The target was an SRPBCC family protein from the Terrabacteria group: MAGFTLTEWIPRAPHEVFDFITTPGNAPTVMESVQSMVQTTDGPIGVGTRFRETRLMRGKQEHADLEVVDFEANALYAVKNVTEGFVTVYRYSFRPEADGTRVDLVCEVTTSGAKRLMLPLVVAAVKKEDGDHLVKLKQALQT

The starting design was an antibody Fv: VH: QVQLVQSGAEVKKPGASVKVSCKAFGYTFTIYGYHWVRQAPGQGLEWVGWIDPKFGSTNYAQKFQGRVTMTRDTSISTAYMELSRLRSDDTAVYYCARNNLYRLAFDIWGQGTMVTVSS VL: DIQMTQSPSSVSASVGDRVTIACRASESIGNYLNWYQQRPGKAPQLLIYAASHLASGVPSRFSGSGSGTDFTLTINSLQPEDFATYYCQQFEDVPLTFGGGTKLEIK

Heavy- and light-chain residues carry the prefixes H: and L:, target residues have no prefix, and numbering is sequential along each chain. All structures were computer models, and their effects on binding were predicted rather than measured.

The site centred on a mostly hydrophobic helical stretch (A114, K115, L117, M118, P120, L121, V122, A124 and A125), bordered by strand residues T83 and F86 and loop residues E84 and G113. In the starting design, CDR-H2 covered the surface from L117 to A124, while CDR-H3 lay against K115, M118, L121 and V122 and reached across to T83, E84 and F86. The light chain met the start of the helical stretch at A114, K115 and L117.

## Trial 1: L:H53K/L:D93S

The paired edits L:H53K/L:D93S gave a predicted gain over the starting design. In CDR-L2, L:H53 had made no stable contact, whereas the longer, positively charged lysine formed a salt bridge with E84. In CDR-L3, L:D93 had grazed G113 and A114, and serine grazed only A114. The new charge pair was a plausible cause, although the edits were not tested separately. Both were kept, and this variant became the current lead.

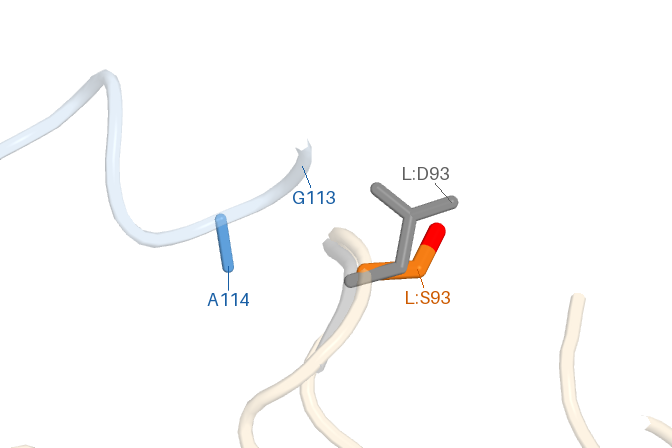
L:D93S is shown beside G113 and A114, with the old side chain in gray, the new one in orange and target residues in blue. Here and below, any dashes link polar atoms that lie close in one sampled model; some don't hold up in repeat predictions, and the text doesn't count them.

## Trial 2: L:Y32N

With L:Y32N in CDR-L1, the design was predicted to bind more tightly. Tyrosine had rested against K115, which the smaller asparagine only brushed. Nearby, L:F91 shifted from A114 to K115, and H:L104 moved from K115 to A114 and M118. Removing the ring may have let these neighbours settle, giving the leucine more hydrophobic partners. The edit was carried forward.

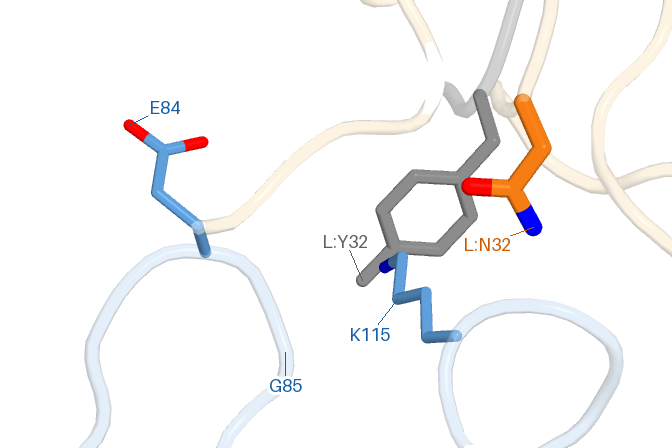
L:Y32N is shown with target residues E84, G85 and K115.

## Trial 3: H:L101K/L:E92L

Combining H:L101K/L:E92L produced a large predicted loss. In the current lead, H:L101 of CDR-H3 lay against L121 and V122, and the backbone of L:E92 in CDR-L3 hydrogen-bonded to that of A114. The variant could not be placed reliably, so its contacts were unknown. Burying a lysine charge against hydrophobic side chains was probably costly, but the leucine could also have disturbed CDR-L3. Neither edit was kept.

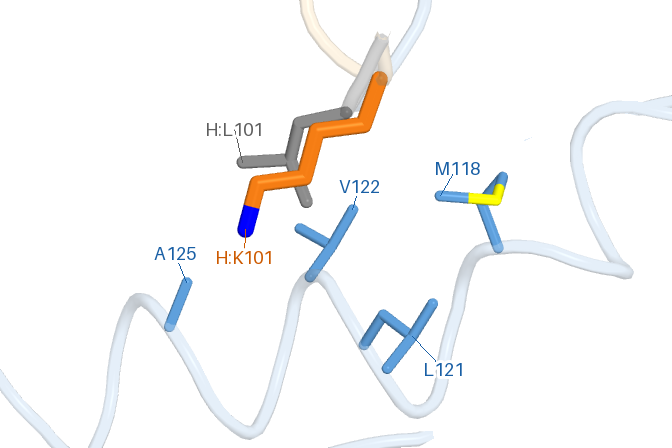
H:L101K is overlaid on the earlier design's pose, near M118, L121, V122 and A125.

## Trial 4: H:Y102H/L:N32E

The H:Y102H/L:N32E variant was predicted to bind far more weakly. H:Y102 in CDR-H3 had contacted E84, F86 and V122, and L:N32 had lightly touched K115; modelling gave no dependable arrangement for their replacements. Histidine may have been too short to span the same surface, and glutamate may have brought negative charge too near E84. The current lead was retained.

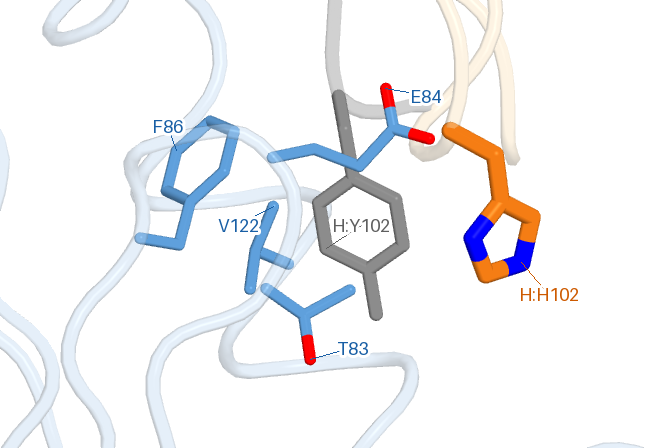
H:Y102H appears with T83, E84, F86 and V122.

## Trial 5: H:G33L/H:D52N

A large predicted loss followed H:G33L/H:D52N. Before the edits, H:G33 in CDR-H1 sat just within reach of M118 and L121, and H:D52 in CDR-H2 lay against L121. Afterwards, the binding geometry was uncertain. Leucine may have crowded the helix where glycine had left room, while asparagine kept the size of aspartate but changed its charge and hydrogen bonding. The effects could not be separated, and both edits were dropped.

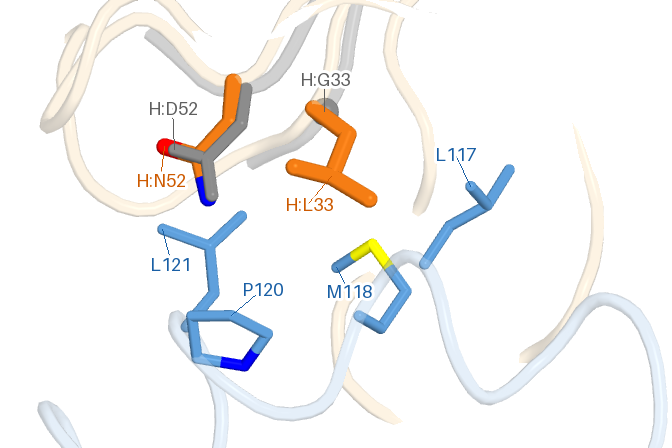
H:D52N and H:G33L are superimposed on the earlier design's pose, with L117, M118, P120 and L121.

## Trial 6: H:F55I

The CDR-H2 edit H:F55I led to a predicted loss. Phenylalanine had covered P120 and A124, but isoleucine reached only P120, and neighbouring H:K54 lost its packing against L121. The flat ring probably covered these small side chains better than a shorter, branched residue could. Phenylalanine stayed.

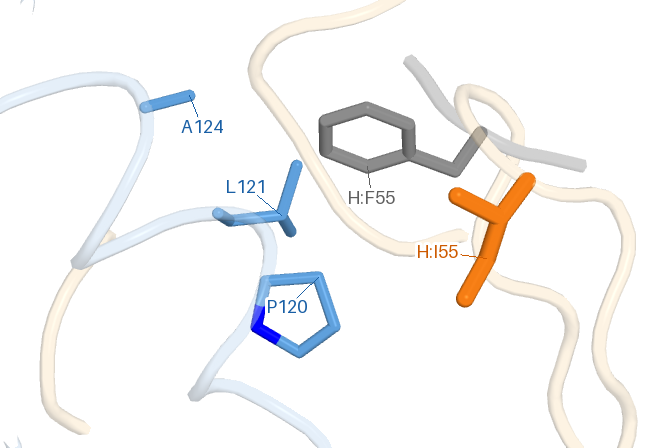
H:F55I is shown against P120, L121 and A124.

## Trial 7: H:N100E/L:F91Y

Together, H:N100E/L:F91Y yielded a predicted gain. In CDR-H3, H:E100 skimmed M118 as the asparagine had, and in CDR-L3, L:Y91 kept an aromatic ring against K115. The edits added a negative charge and a hydroxyl group, but the contacts did not explain the gain or assign it to either. Both entered the current lead.

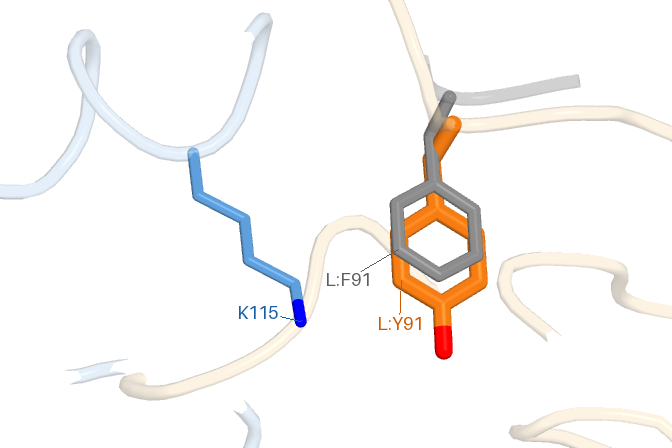
L:F91Y is drawn next to K115.

## Trial 8: H:Y102R

Predicted binding was essentially unchanged by H:Y102R. Arginine contacted T83, E84, F86 and V122 just as tyrosine had, suggesting that its long chain and flat guanidinium group could stand in for the ring. The salt bridge from L:K53 to E84 disappeared, perhaps offset by the new positive charge near that glutamate. With no clear advantage, the edit was not adopted.

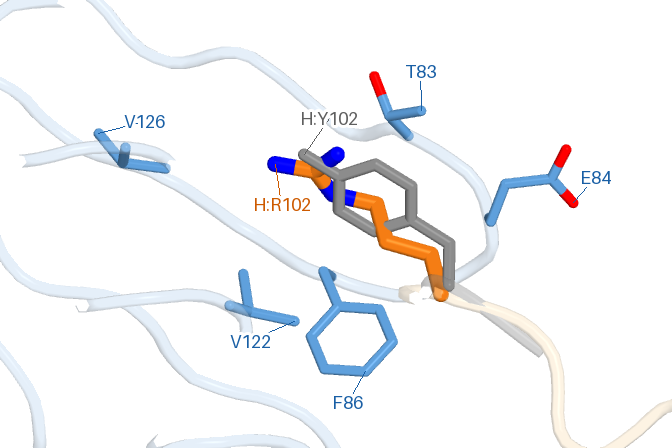
H:Y102R is shown among T83, E84, F86, V122 and V126.

## Trial 9: H:D52W

On its own, H:D52W caused a large predicted loss. Aspartate had lain against L121, whereas tryptophan contacted L117 and M118 and hydrogen-bonded to the L117 backbone. Meanwhile, packing was lost between H:K54 and L121, H:N99 and M118, and L:V94 and L117. The bulky indole apparently made its own contacts at the expense of the fit across both chains. It was discarded.

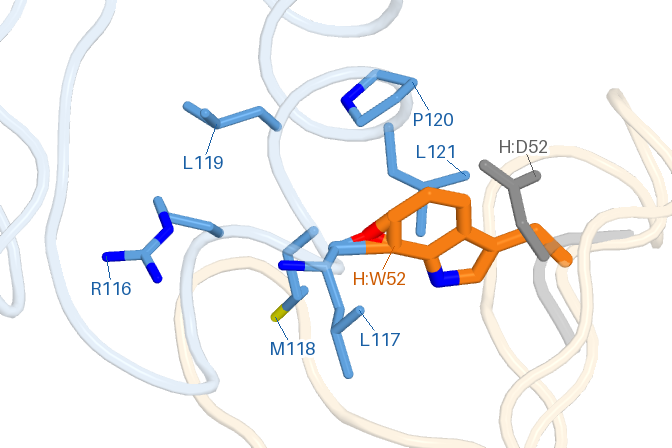
H:D52W appears beside the target segment from R116 to L121.

## Trial 10: H:Y102R/L:V94D

The design carrying H:Y102R/L:V94D was predicted to bind more weakly. Arginine again kept the tyrosine's partners. In CDR-L3, however, valine had fitted against A114 and L117, which aspartate hardly reached. Because H:Y102R alone had been neutral, the loss pointed to L:V94D, probably because a carboxylate was a poor match for this nonpolar patch. The current lead stood.

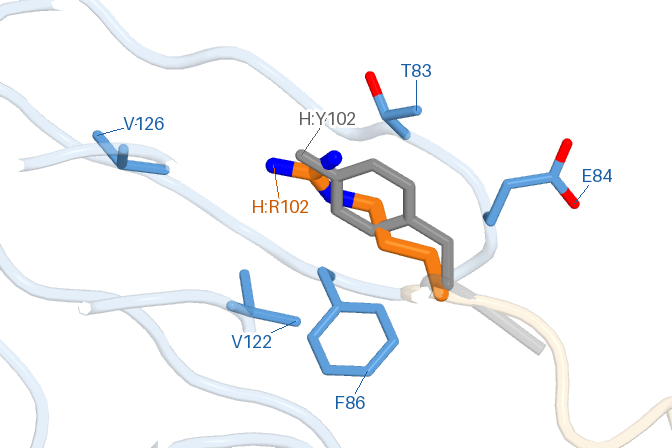
H:Y102R is drawn with T83, E84, F86, V122 and V126.

## Trial 11: H:L101M

H:L101M made no appreciable difference to predicted binding. Methionine kept the leucine's contact with V122 but not with L121, and both H:W50 and H:N99 lost their packing against M118. The position seemed to accept another hydrophobic side chain of similar size, although it was unclear why the lost contacts cost so little. Leucine was retained.

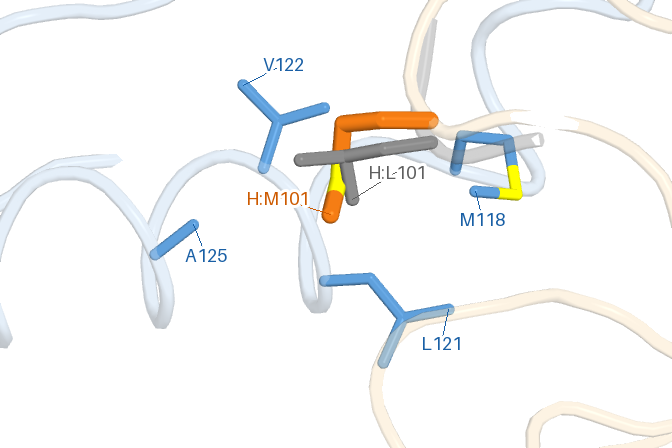
H:L101M is shown facing M118, L121, V122 and A125.

## Trial 12: H:N99L/L:Y91F

For H:N99L/L:Y91F, the predicted loss was large. H:N99 in CDR-H3 had rested against M118 and L:Y91 against K115, but no trustworthy pose emerged for the variant. Earlier designs had accommodated L:F91, which cast suspicion on H:N99L; the asparagine's amide may have helped to shape the loop. That edit was not tested alone, however, and neither was kept.

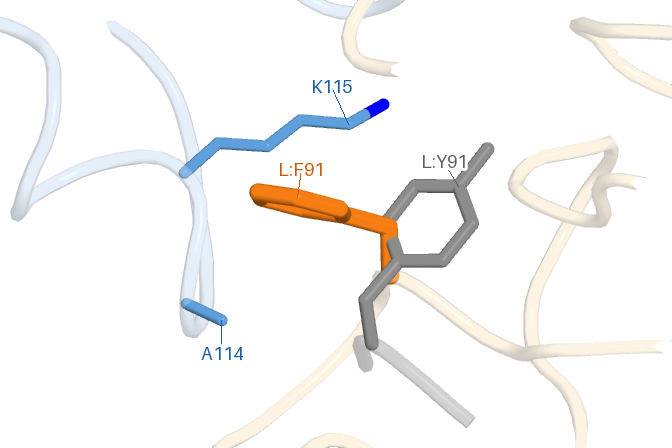
L:Y91F appears alongside A114 and K115.

## Trial 13: H:P53I/H:R103Q

Introducing H:P53I/H:R103Q resulted in a predicted loss. In CDR-H2, proline had grazed L121, while isoleucine made no lasting contact. In CDR-H3, the salt bridge from H:R103 to E84 became a hydrogen bond from neutral glutamine. H:W50 also lost its packing against M118. Either the missing charge pair or a loop no longer stiffened by proline could have been responsible. The pair was set aside.

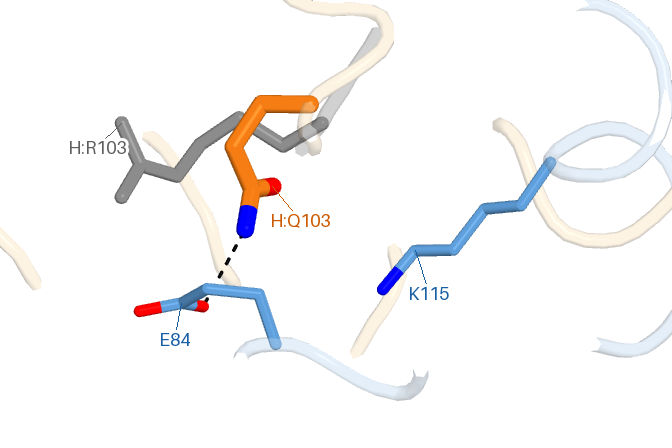
H:R103Q is shown with E84 and K115.

## Trial 14: H:K54E

After the CDR-H2 charge reversal H:K54E, the design was predicted to bind more weakly. Lysine had stretched along L121 and A124, whereas glutamate only brushed L121, and H:W50 again came away from M118. Since the lysine's partners were nonpolar, its long hydrocarbon segment probably supplied packing that the shorter glutamate could not. Lysine remained.

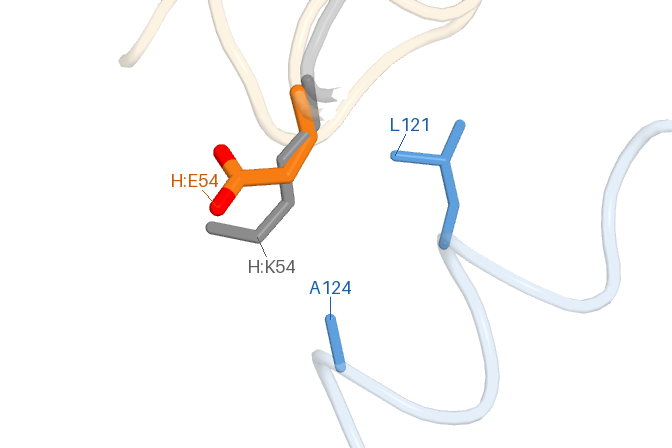
H:K54E is drawn near L121 and A124.

## Trial 15: H:Y32K/H:N99D

The edits H:Y32K/H:N99D brought a predicted loss. In CDR-H1, lysine made only marginal contact with L121, as tyrosine had. Aspartate loosened the contact of H:N99 with M118, and both the packing of H:W50 against M118 and the salt bridge from L:K53 to E84 were lost. A charge beside the methionine may have been unfavourable, though H:Y32K could have contributed. The current lead was unchanged.

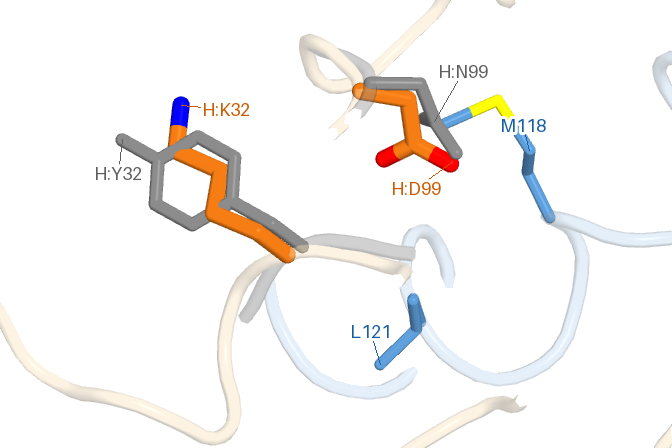
H:N99D and H:Y32K are shown with M118 and L121.

## The final design

The best design was that of trial 7, carrying H:N100E/L:Y32N/L:H53K/L:F91Y/L:D93S: VH: QVQLVQSGAEVKKPGASVKVSCKAFGYTFTIYGYHWVRQAPGQGLEWVGWIDPKFGSTNYAQKFQGRVTMTRDTSISTAYMELSRLRSDDTAVYYCARNELYRLAFDIWGQGTMVTVSS VL: DIQMTQSPSSVSASVGDRVTIACRASESIGNNLNWYQQRPGKAPQLLIYAASKLASGVPSRFSGSGSGTDFTLTINSLQPEDFATYYCQQYESVPLTFGGGTKLEIK

It was predicted to bind far more tightly than the starting design. Its interface was modelled with confidence and included a hydrogen bond from L:N32 to K115.

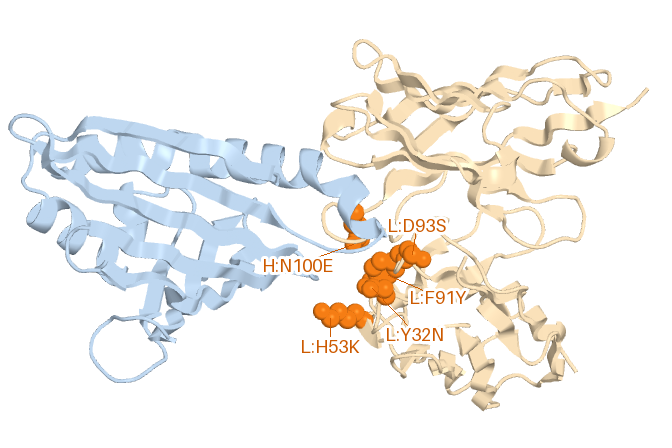
The final complex is shown with the target in pale blue, the binder in pale orange and side chains that differ from the start as orange spheres.

## What the target wants from a binder

Along the helical stretch, the predictions favored close, largely nonpolar packing: aromatic rings at H:W50 over L117 and M118 and at H:F55 over P120 and A124, a long side chain at H:K54, leucine or methionine at H:101, and a small hydrophobic residue at L:V94. Compact residues at H:G33, H:D52 and H:N99 appeared to suit the space around M118 and L121.

At the polar edge, they favored positive charge near E84, supplied by H:R103 and L:K53, and a long, flat-ended tyrosine or arginine at H:102. Around K115, asparagine was preferred to tyrosine at L:32, alongside an aromatic ring at L:91 and a backbone hydrogen bond from L:E92 to A114.

The predictions argued against great bulk at H:52, a shorter branched residue at H:55, and acidic residues facing nonpolar surface at H:54 or L:94. Paired edits gave less direct warnings against leucine at H:33, lysine at H:101, and replacing H:N99 or H:R103.